# Side-chain changes in an antibody Fv against a winged helix-turn helix protein

The target was a winged helix-turn helix domain-containing protein from Chlamydiota.

Target sequence: MQLKANFLTRNQKDILKARHRHERDKRLCDRITSILLLDEGWTYPQVAHALLLDDDTIRRYYKTYLEDGKEALLHLNYTGKACRLNQSQLEQLKT

Starting Fv, numbered sequentially along each chain: VH: QITLKESGPTLVKPTQTLTLTCTFSGFSLSKIGVAVSWIRQPPGKALEWLASIGWDVPNRYNPSLKSRLTVTKDTSKNQVVLTMTNMDPVDTATYYCAREKVLTLDYWGQGTLVTVSS VL: DIQMTQSPSSLSTSVGDRVTITCRASQDIYKDLAWYQQKPGKAPKLLIYDASKLQSGVASRFSGSGSGTDFTFTISSLQPEDVATYFCQQYIALPWTFGQGTKLEIK

Here is the predicted structure of the unmutated complex.
């Protein structure tokens, strides 16, 4: 079975790794790690098991990244440590 | 509006190489999550996915056919080219190109029938 | 490869009837399943994606449900223009694979 591996460019990988290196919120780090592991050919169950998340969560992260990229992924249902961003702030992040 | 159209030969002899071009408009292959896929349908049979080429990522190929398939793109011309070597009568099918967006095939070309015979 | 098995292979019903078609995957595909309609001599048309989401511009009488290995496609009230072959497709793993199709006719 050939998995959905190798969907990131080198530049996209570098950006994700850099963000992961400096990110302190575990939940955001898990989202970034999910994308990087899926790019290496890991399955939803494998990533979910490694990160102690459920398979459907990993599927949602992947689909969100494919649709609207890193910033959309990081703001998907995120209510953690930061205040909610207003619409103007969200538009700035999508650029 | 999104359109795709397949072009190329409709008759190919066994052992020859098939080259098909998909000309598309209304979308860009440089956008995340967007690709063009090639799919074929033998007369009266199920669809078979062949290959995909998309934003700046490695091409994807059906493993059962990988040694015979190559896809390339020319984004300045809005074209994708499928090359399939060593054609055989069992490869007779209608060949489609389709836009893949977030893994689903939401817009299809009209298809082109390719017949492989002596 | 993930096999997609559709049931029934053909179906003949009356205008206004509820139509149900099933699709079974040989492995867990979560909700990574699409339904297509193909009329004779035409390219397939995407109706449903992610098992249950209706594609833009598709009539609301079409619906889908399921997850895992068992999926259902429903036409709530059959119309004359719905005569076609319907098939499912998984997109969790390469190669993408399609069901053999269900030919729908009006009796």
């Amino acid at each position: 079975m050939q998995l959905k591996a190798n969907f990131l460019t080198r530049n996209q990988k570098d950006i994700l790794k850099a963000r992961h290196r400096h990110e302190r919120d575990k939940r955001l780090c898990d989202r970034i790690t999910s994308i990087l592991l899926l790019d290496e050919g890991w399955t939803y169950p494998q990533v979910a098991h490694a990160l102690l998340l459920d398979d459907d969560t990993i599927r949602r992260y992947y689909k969100t990244y494919l649709e609207d990229g890193k910033e959309a992924l990081l703001h998907l249902n995120y209510t953690g440590k930061a205040c909610r961003l207003n619409q103007s702030q969200l538009e700035q992040l999508k650029t | 509006q999104i359109t795709l159209k397949e072009s190329g030969p409709t008759l190919v002899k066994p052992t020859q190489t098939l080259t098909l071009t998909c000309t598309f408009s209304g979308f860009s292959l440089s956008k995340i999550g967007v690709a063009v896929s090639w799919i074929r349908q033998p007369p009266g049979k199920a669809l078979e996915w062949l290959a995909s080429i998309g934003w700046d990522v490695p091409n994807r190929y059906n493993p059962s056919l990988k040694s015979r398939l190559t896809v390339t793109k020319d984004t300045s011309k809005n074209q994708v080219v499928l090359t399939m070597t060593n054609m055989d009568p069992v490869d007779t099918a209608t060949y489609y190109c389709a836009r893949e967006k977030v893994l689903t095939l939401d817009y299809w070309g009209q298809g082109t029938l390719v017949t492989v015979s002596s | 490869d993930i096999q997609m098995t559709q049931s029934p292979s053909s179906l003949s019903t009356s205008v206004g009837d509820r139509v149900t078609i099933t699709c079974r995957a040989s492995q867990d595909i979560y909700k990574d399943l699409a339904w297509y309609q193909q009329k004779p001599g035409k390219a397939p048309k995407l109706l449903i994606y992610d098992a249950s989401k209706l594609q833009s511009g598709v009539a609301s009488r079409f619906s889908g449900s399921g997850s895992g290995t068992d999926f259902t496609f429903t036409i709530s009230s059959l119309q004359p223009e719905d005569v076609a072959t319907y098939f499912c497709q998984q997109y969790i793993a390469l190669p993408w694979t399609f069901g053999q199709g269900t030919k729908l006719e009006i009796k």

All structures were modeled, and all binding outcomes were predictions rather than measurements.

Design 1. Arginine was put in place of light-chain Tyr30, which lay against target Tyr44 and Asp55 and hydrogen-bonded to the latter. Predicted binding worsened, and the starting Fv remained the current lead. No reliable pose emerged, but a positive charge near Asp55 apparently could not replace the aromatic ring and its hydroxyl.

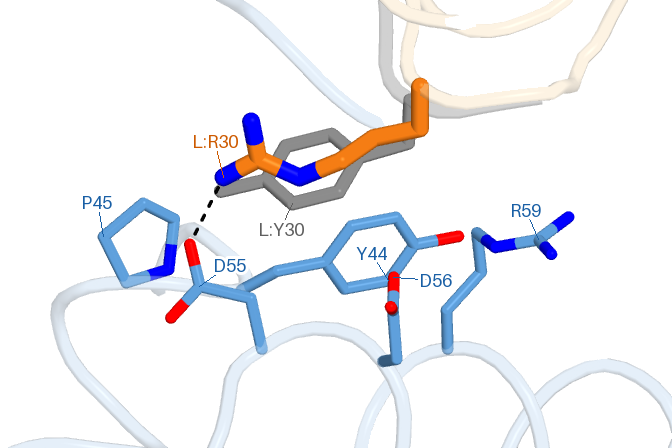
Arginine (orange) in place of light-chain Tyr30 (gray), with target residues in blue, including Tyr44 and Asp55. In every panel, a dashed line is a polar contact in that particular model; the text counts only contacts that most of the models share.

Design 2. Aspartate stood in place of heavy-chain Leu103, which had packed against target Lys4, Lys63 and Leu66. Modeling suggested better binding, and this became the current lead. The aspartate formed a salt bridge with target Lys4 and a hydrogen bond to Tyr62, probably satisfying polar groups that leucine could only cover. Nearby, heavy-chain Val57 gained contact with target Leu8, while heavy-chain Asp56 left target Thr9.

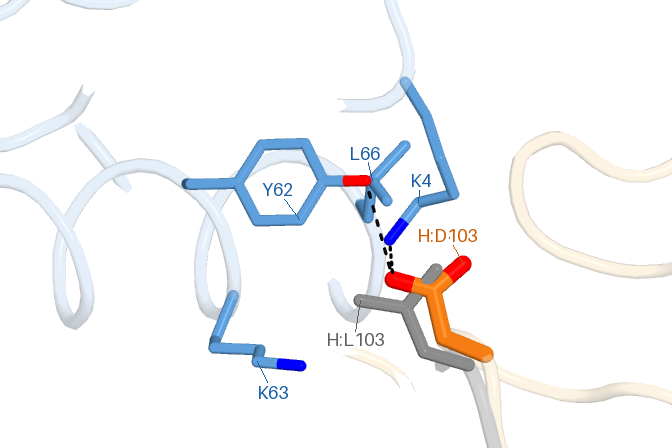
Aspartate in place of heavy-chain Leu103, with target Lys4, Tyr62, Lys63 and Leu66.

Design 3. Phenylalanine went in place of heavy-chain Asp103, the partner of target Lys4 and Tyr62. Bearing this change, the Fv was predicted to bind less strongly. The ring rested on both residues and on target Leu66, but packing seemed a poor exchange for the salt bridge and hydrogen bond.

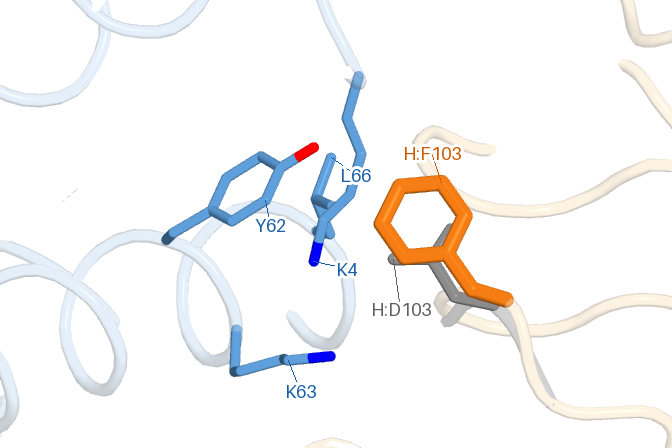
Phenylalanine in place of heavy-chain Asp103, with target Lys4, Tyr62 and Leu66.

Design 4. Asparagine was put in place of light-chain Leu94, then resting against target Lys4. The modeled complex was about as tight as the current lead, which was kept. Asparagine found no lasting partner, and light-chain Tyr30 lost its hydrogen bond to target Asp55, so neither lost contact appeared essential.

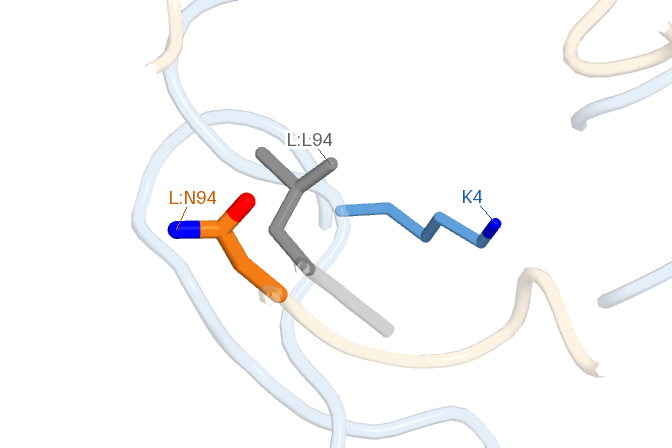
Asparagine in place of light-chain Leu94, with target Lys4.

Design 5. Serine stood in place of light-chain Ala93, which grazed target Met1 and Gln2. Predicted binding held, and alanine stayed. Serine brushed the same residues and target Leu3, probably too lightly for its hydroxyl to matter.

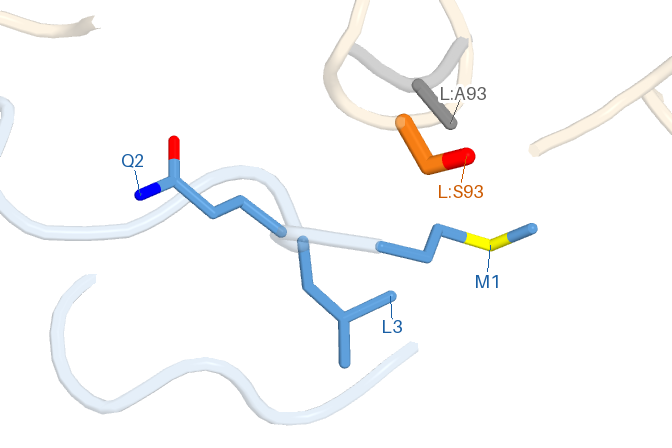
Serine in place of light-chain Ala93, with target Met1, Gln2 and Leu3.

Design 6. The light chain received lysine in place of Tyr30, glutamine in place of Asp50 and methionine in place of Ile92. Tyr30 had touched target Tyr44, Pro45 and Asp55, Asp50 had paired with target Arg59, and Ile92 had met target Leu3 and Tyr44. The calculation suggested far poorer binding and gave no dependable pose. Losing aromatic packing and a salt bridge together was a plausible cause, though no single change could be blamed.

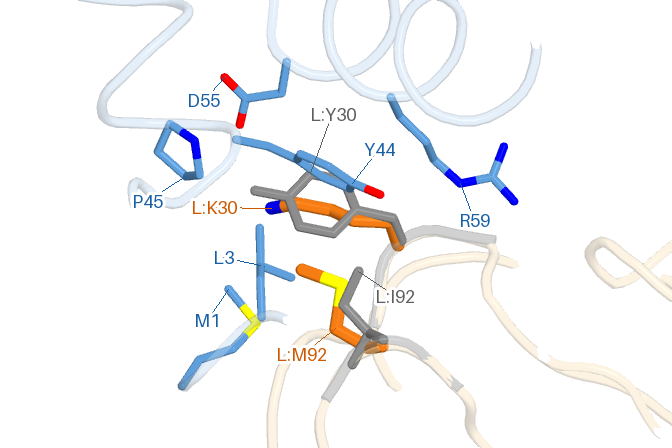
Lysine and methionine in place of light-chain Tyr30 and Ile92, overlaid on the earlier pose, with target Leu3, Tyr44 and Asp55.

Design 7. Leucine went in place of light-chain Gln27, which scarcely reached target Met1. The Fv was expected to bind with much the same strength, and the change was dropped. Leucine did pack against Met1, but a contact at a probably mobile chain end seemed worth little.

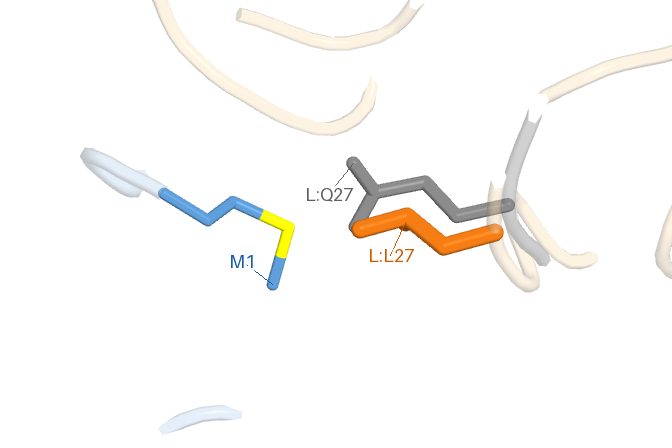
Leucine in place of light-chain Gln27, with target Met1.

Design 8. Alanine stood in place of heavy-chain Val102, which lay against target Leu66 and Glu67. The modeled complex was tighter and became the current lead. Alanine kept the Leu66 contact, heavy-chain Lys101 gained a hydrogen bond to that residue's backbone, and heavy-chain Asp56 regained target Thr9. The smaller side chain may have let the loop settle closer to the target helix.

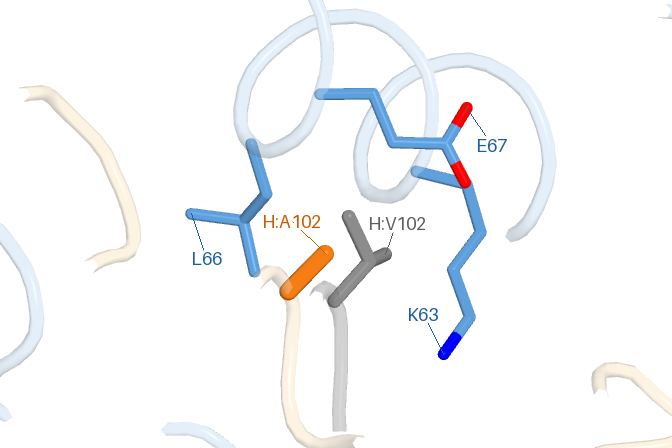
Alanine in place of heavy-chain Val102, with target Lys63, Leu66 and Glu67.

Design 9. Tyrosine was put in place of heavy-chain Arg60, which had no consistent target contact. Predicted binding worsened. Tyrosine packed against target Lys4 and Ala5 and hydrogen-bonded to the backbone of Ala5 and Asn6, while light-chain Ile92 lost target Tyr44. That loss may have offset the gains, but the contacts gave no clear explanation.

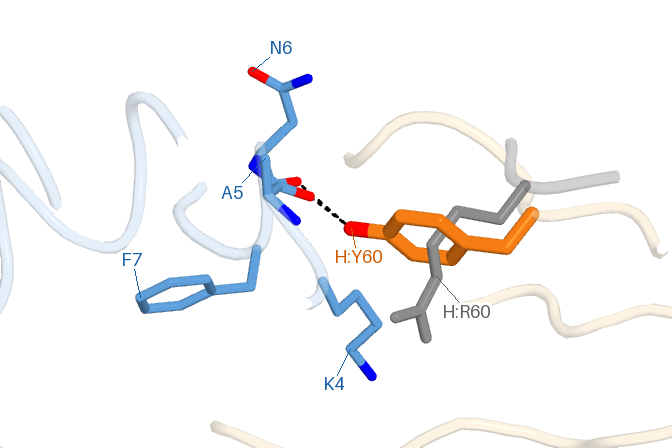
Tyrosine in place of heavy-chain Arg60, with target Lys4, Ala5 and Asn6.

Design 10. Tyrosine went in place of light-chain Trp96, then without a stable target partner. Modeling suggested essentially unchanged binding, and tryptophan stayed. The smaller ring met target Lys4, apparently to little advantage.

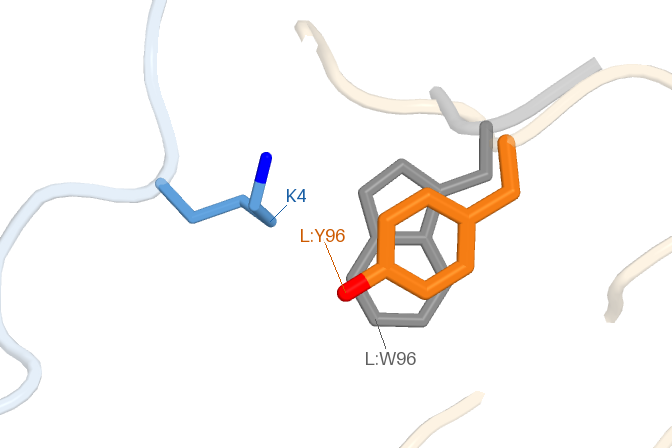
Tyrosine in place of light-chain Trp96, with target Lys4.

Design 11. This design combined glycine in place of heavy-chain Ala102, serine in place of light-chain Tyr30 and aspartate in place of light-chain Tyr49. Ala102 had touched target Leu66, Tyr30 had engaged target Met1, Tyr44 and Asp55, and Tyr49, in the framework, had grazed target Glu67. The Fv was predicted to bind far less strongly. Glycine only skimmed the helix, serine kept just Tyr44, and aspartate found no partner. Lost packing was a likely cause, although the three effects could not be separated.

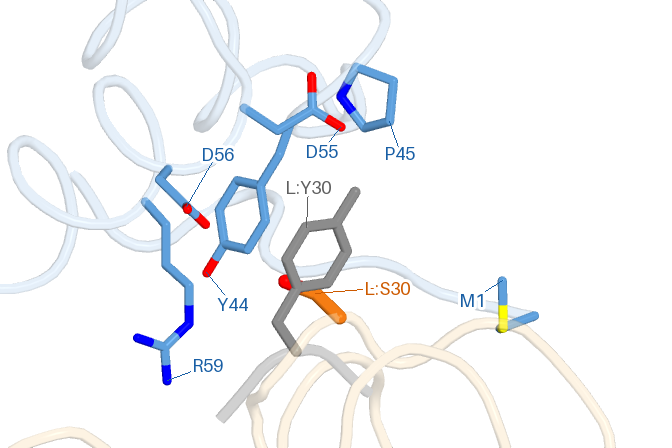
Serine in place of light-chain Tyr30, with target Met1, Tyr44 and Asp55.

Design 12. Glutamine stood in place of heavy-chain Asp103, which bonded to target Lys4 and Tyr62. The computed complex was far weaker than the current lead, with no trustworthy pose. Glutamine can hydrogen-bond but is neutral, like leucine and phenylalanine, so negative charge was probably what this site favored.

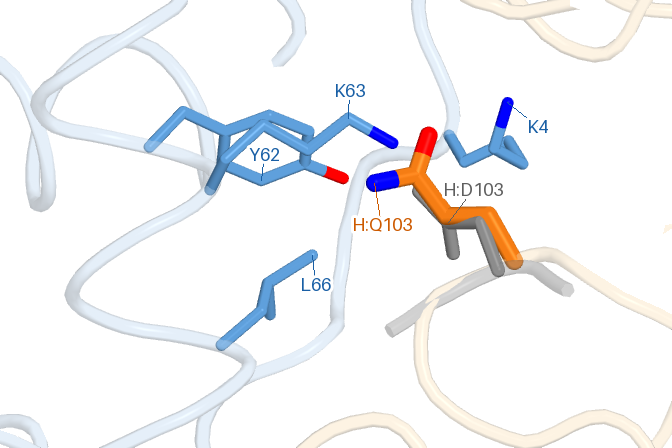
Glutamine in place of heavy-chain Asp103, with target Lys4, Tyr62 and Lys63.

Design 13. Glycine in place of heavy-chain Trp55 came with histidine in place of heavy-chain Lys101 and aspartate in place of light-chain Tyr91. Trp55 had brushed target Thr9, Lys101 had bonded to the backbone of target Leu66, and Tyr91 had made a backbone hydrogen bond to target Lys4. Predicted binding improved, and all three changes entered the current lead. Glycine made no lasting contact, while histidine hydrogen-bonded to the backbone of target Leu66 and Glu67. Light-chain Asp91 kept the backbone bond, and both it and heavy-chain Asp103 gained salt bridges to target Lys63. Better charge pairing may have helped, but no change was tested alone.

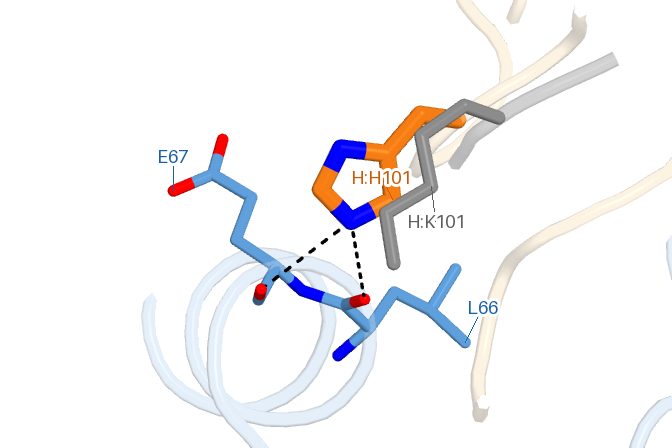
Histidine in place of heavy-chain Lys101, with target Leu66 and Glu67.

Design 14. Tyrosine again went in place of heavy-chain Arg60, which now grazed target Lys4, Ala5 and Phe7. The calculation suggested roughly unchanged binding, and arginine stayed. Tyrosine again bonded to the backbone of target Ala5 and Asn6, and heavy-chain Glu100 gained a salt bridge with target Lys4. The contrast with design 9 implied that the surroundings mattered, though the added bonds brought no predicted gain either time.

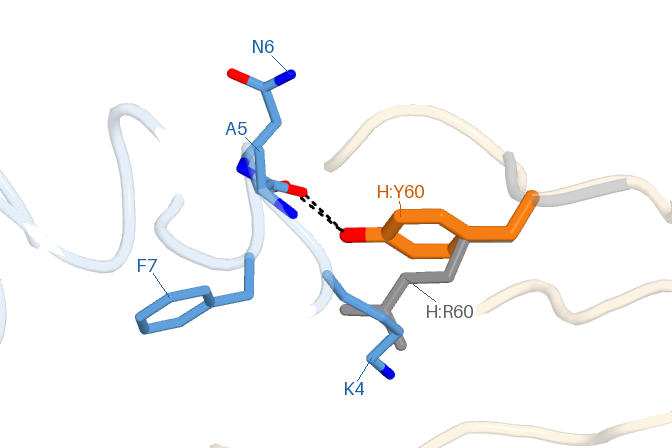
Tyrosine in place of heavy-chain Arg60, with target Lys4, Ala5, Asn6 and Phe7.

Design 15. This design carried alanine in place of heavy-chain Gly54 and tyrosine in place of both heavy-chain Arg60 and light-chain Trp96. Gly54 had lacked a regular partner, Arg60 had skimmed target Lys4, Ala5 and Phe7, and Trp96 had rested on Lys4. The Fv was expected to bind about as strongly, and the current lead stood. Alanine found no partner, Tyr60 repeated its contacts from design 14, and Tyr96 only brushed Lys4. The two added changes seemed to contribute little.

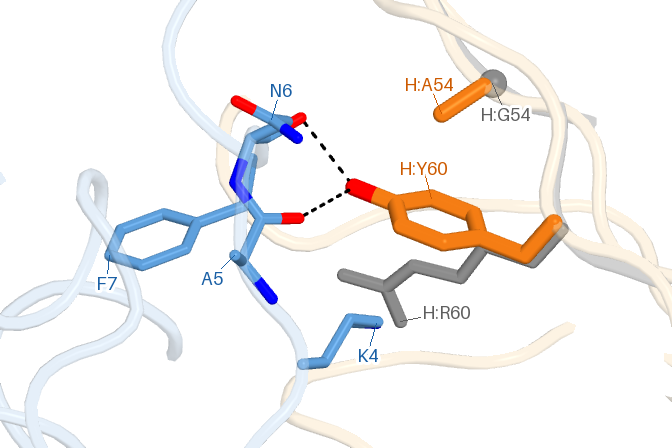
Tyrosine and alanine in place of heavy-chain Arg60 and Gly54, with target Lys4, Ala5 and Asn6.

Design 16. Glutamine stood in place of heavy-chain Pro58, which lay against target Asn6. The modeled complex was less tight than the current lead. Glutamine kept that contact and added a hydrogen bond, so the contacts did not explain the loss. Proline's rigidity may have supported the loop.

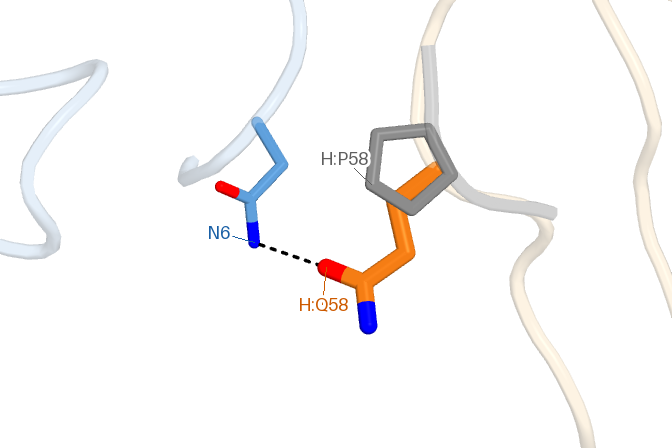
Glutamine in place of heavy-chain Pro58, with target Asn6.

Design 17. Tryptophan was put in place of light-chain Lys31, which made a backbone hydrogen bond to target Arg59. Predicted binding worsened greatly, and the pose was uncertain. The bulky ring may have crowded the site, or the lysine's charge may have suited nearby target Asp55 and Asp56.

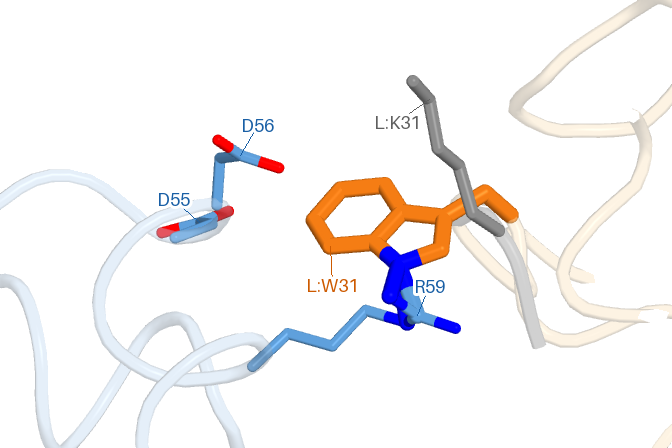
Tryptophan in place of light-chain Lys31, with target Asp55, Asp56 and Arg59.

Design 18. Arginine in place of heavy-chain Gly33 came with asparagine in place of heavy-chain Val57 and tyrosine in place of light-chain Asp32. Gly33 had grazed target Leu66, and Val57 had covered target Phe7, Leu8 and Thr9. Asp32 had hydrogen-bonded to target Tyr44 and formed salt bridges with Arg59 and Lys63. Modeling suggested far poorer binding and yielded no reliable pose. Lost charge pairs, lost packing and added bulk could each have contributed.

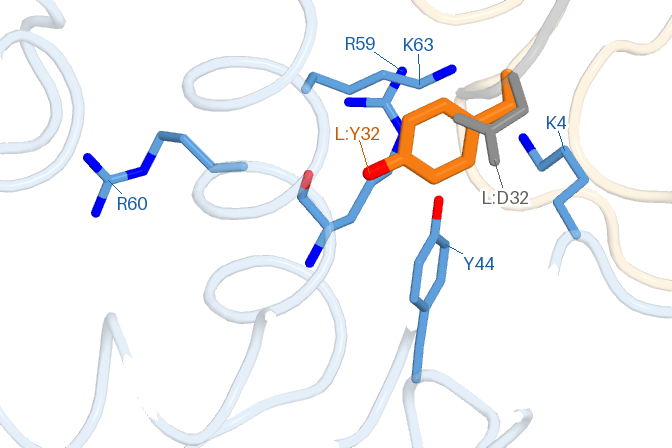
Tyrosine in place of light-chain Asp32, overlaid on the earlier pose, with target Tyr44, Arg59 and Lys63.

Design 13 was the best overall, with a confidently modeled interface and far better predicted binding than the starting Fv. It carried heavy-chain Gly55, His101, Ala102 and Asp103, and light-chain Asp91.

Final sequence: VH: QITLKESGPTLVKPTQTLTLTCTFSGFSLSKIGVAVSWIRQPPGKALEWLASIGGDVPNRYNPSLKSRLTVTKDTSKNQVVLTMTNMDPVDTATYYCAREHADTLDYWGQGTLVTVSS VL: DIQMTQSPSSLSTSVGDRVTITCRASQDIYKDLAWYQQKPGKAPKLLIYDASKLQSGVASRFSGSGSGTDFTFTISSLQPEDVATYFCQQDIALPWTFGQGTKLEIK

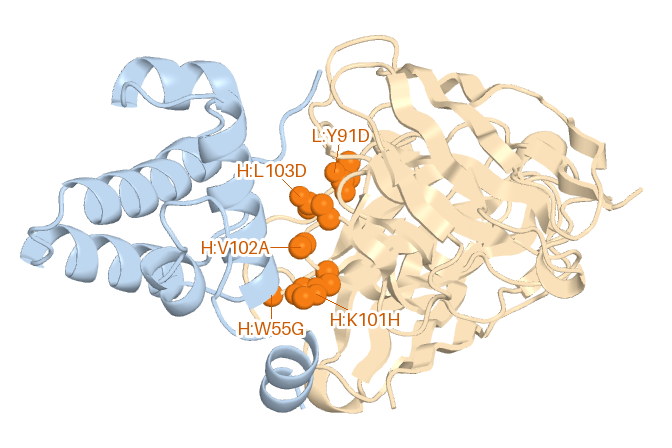
The final complex, with the target pale blue, the binder pale orange and side chains that differ from the start as orange spheres.

The predictions favored acidic side chains facing target Lys4, Arg59 and Lys63. The evidence was clearest for heavy-chain Asp103, while light-chain Asp32, Asp50 and Asp91 completed the modeled network. Beside target Leu66 and Glu67, they favored alanine over valine at heavy-chain position 102, with neighboring His101 bonding to the target backbone. They also favored keeping the aromatic light-chain Tyr30 against target Tyr44 and Asp55, and the rigid heavy-chain Pro58 against target Asn6, next to the nonpolar packing of heavy-chain Val57.

The predictions argued against neutral residues at heavy-chain position 103, a positive charge at light-chain position 30 and a bulky ring at light-chain position 31. Extra contacts from light-chain position 27 or heavy-chain position 60 offered no predicted benefit.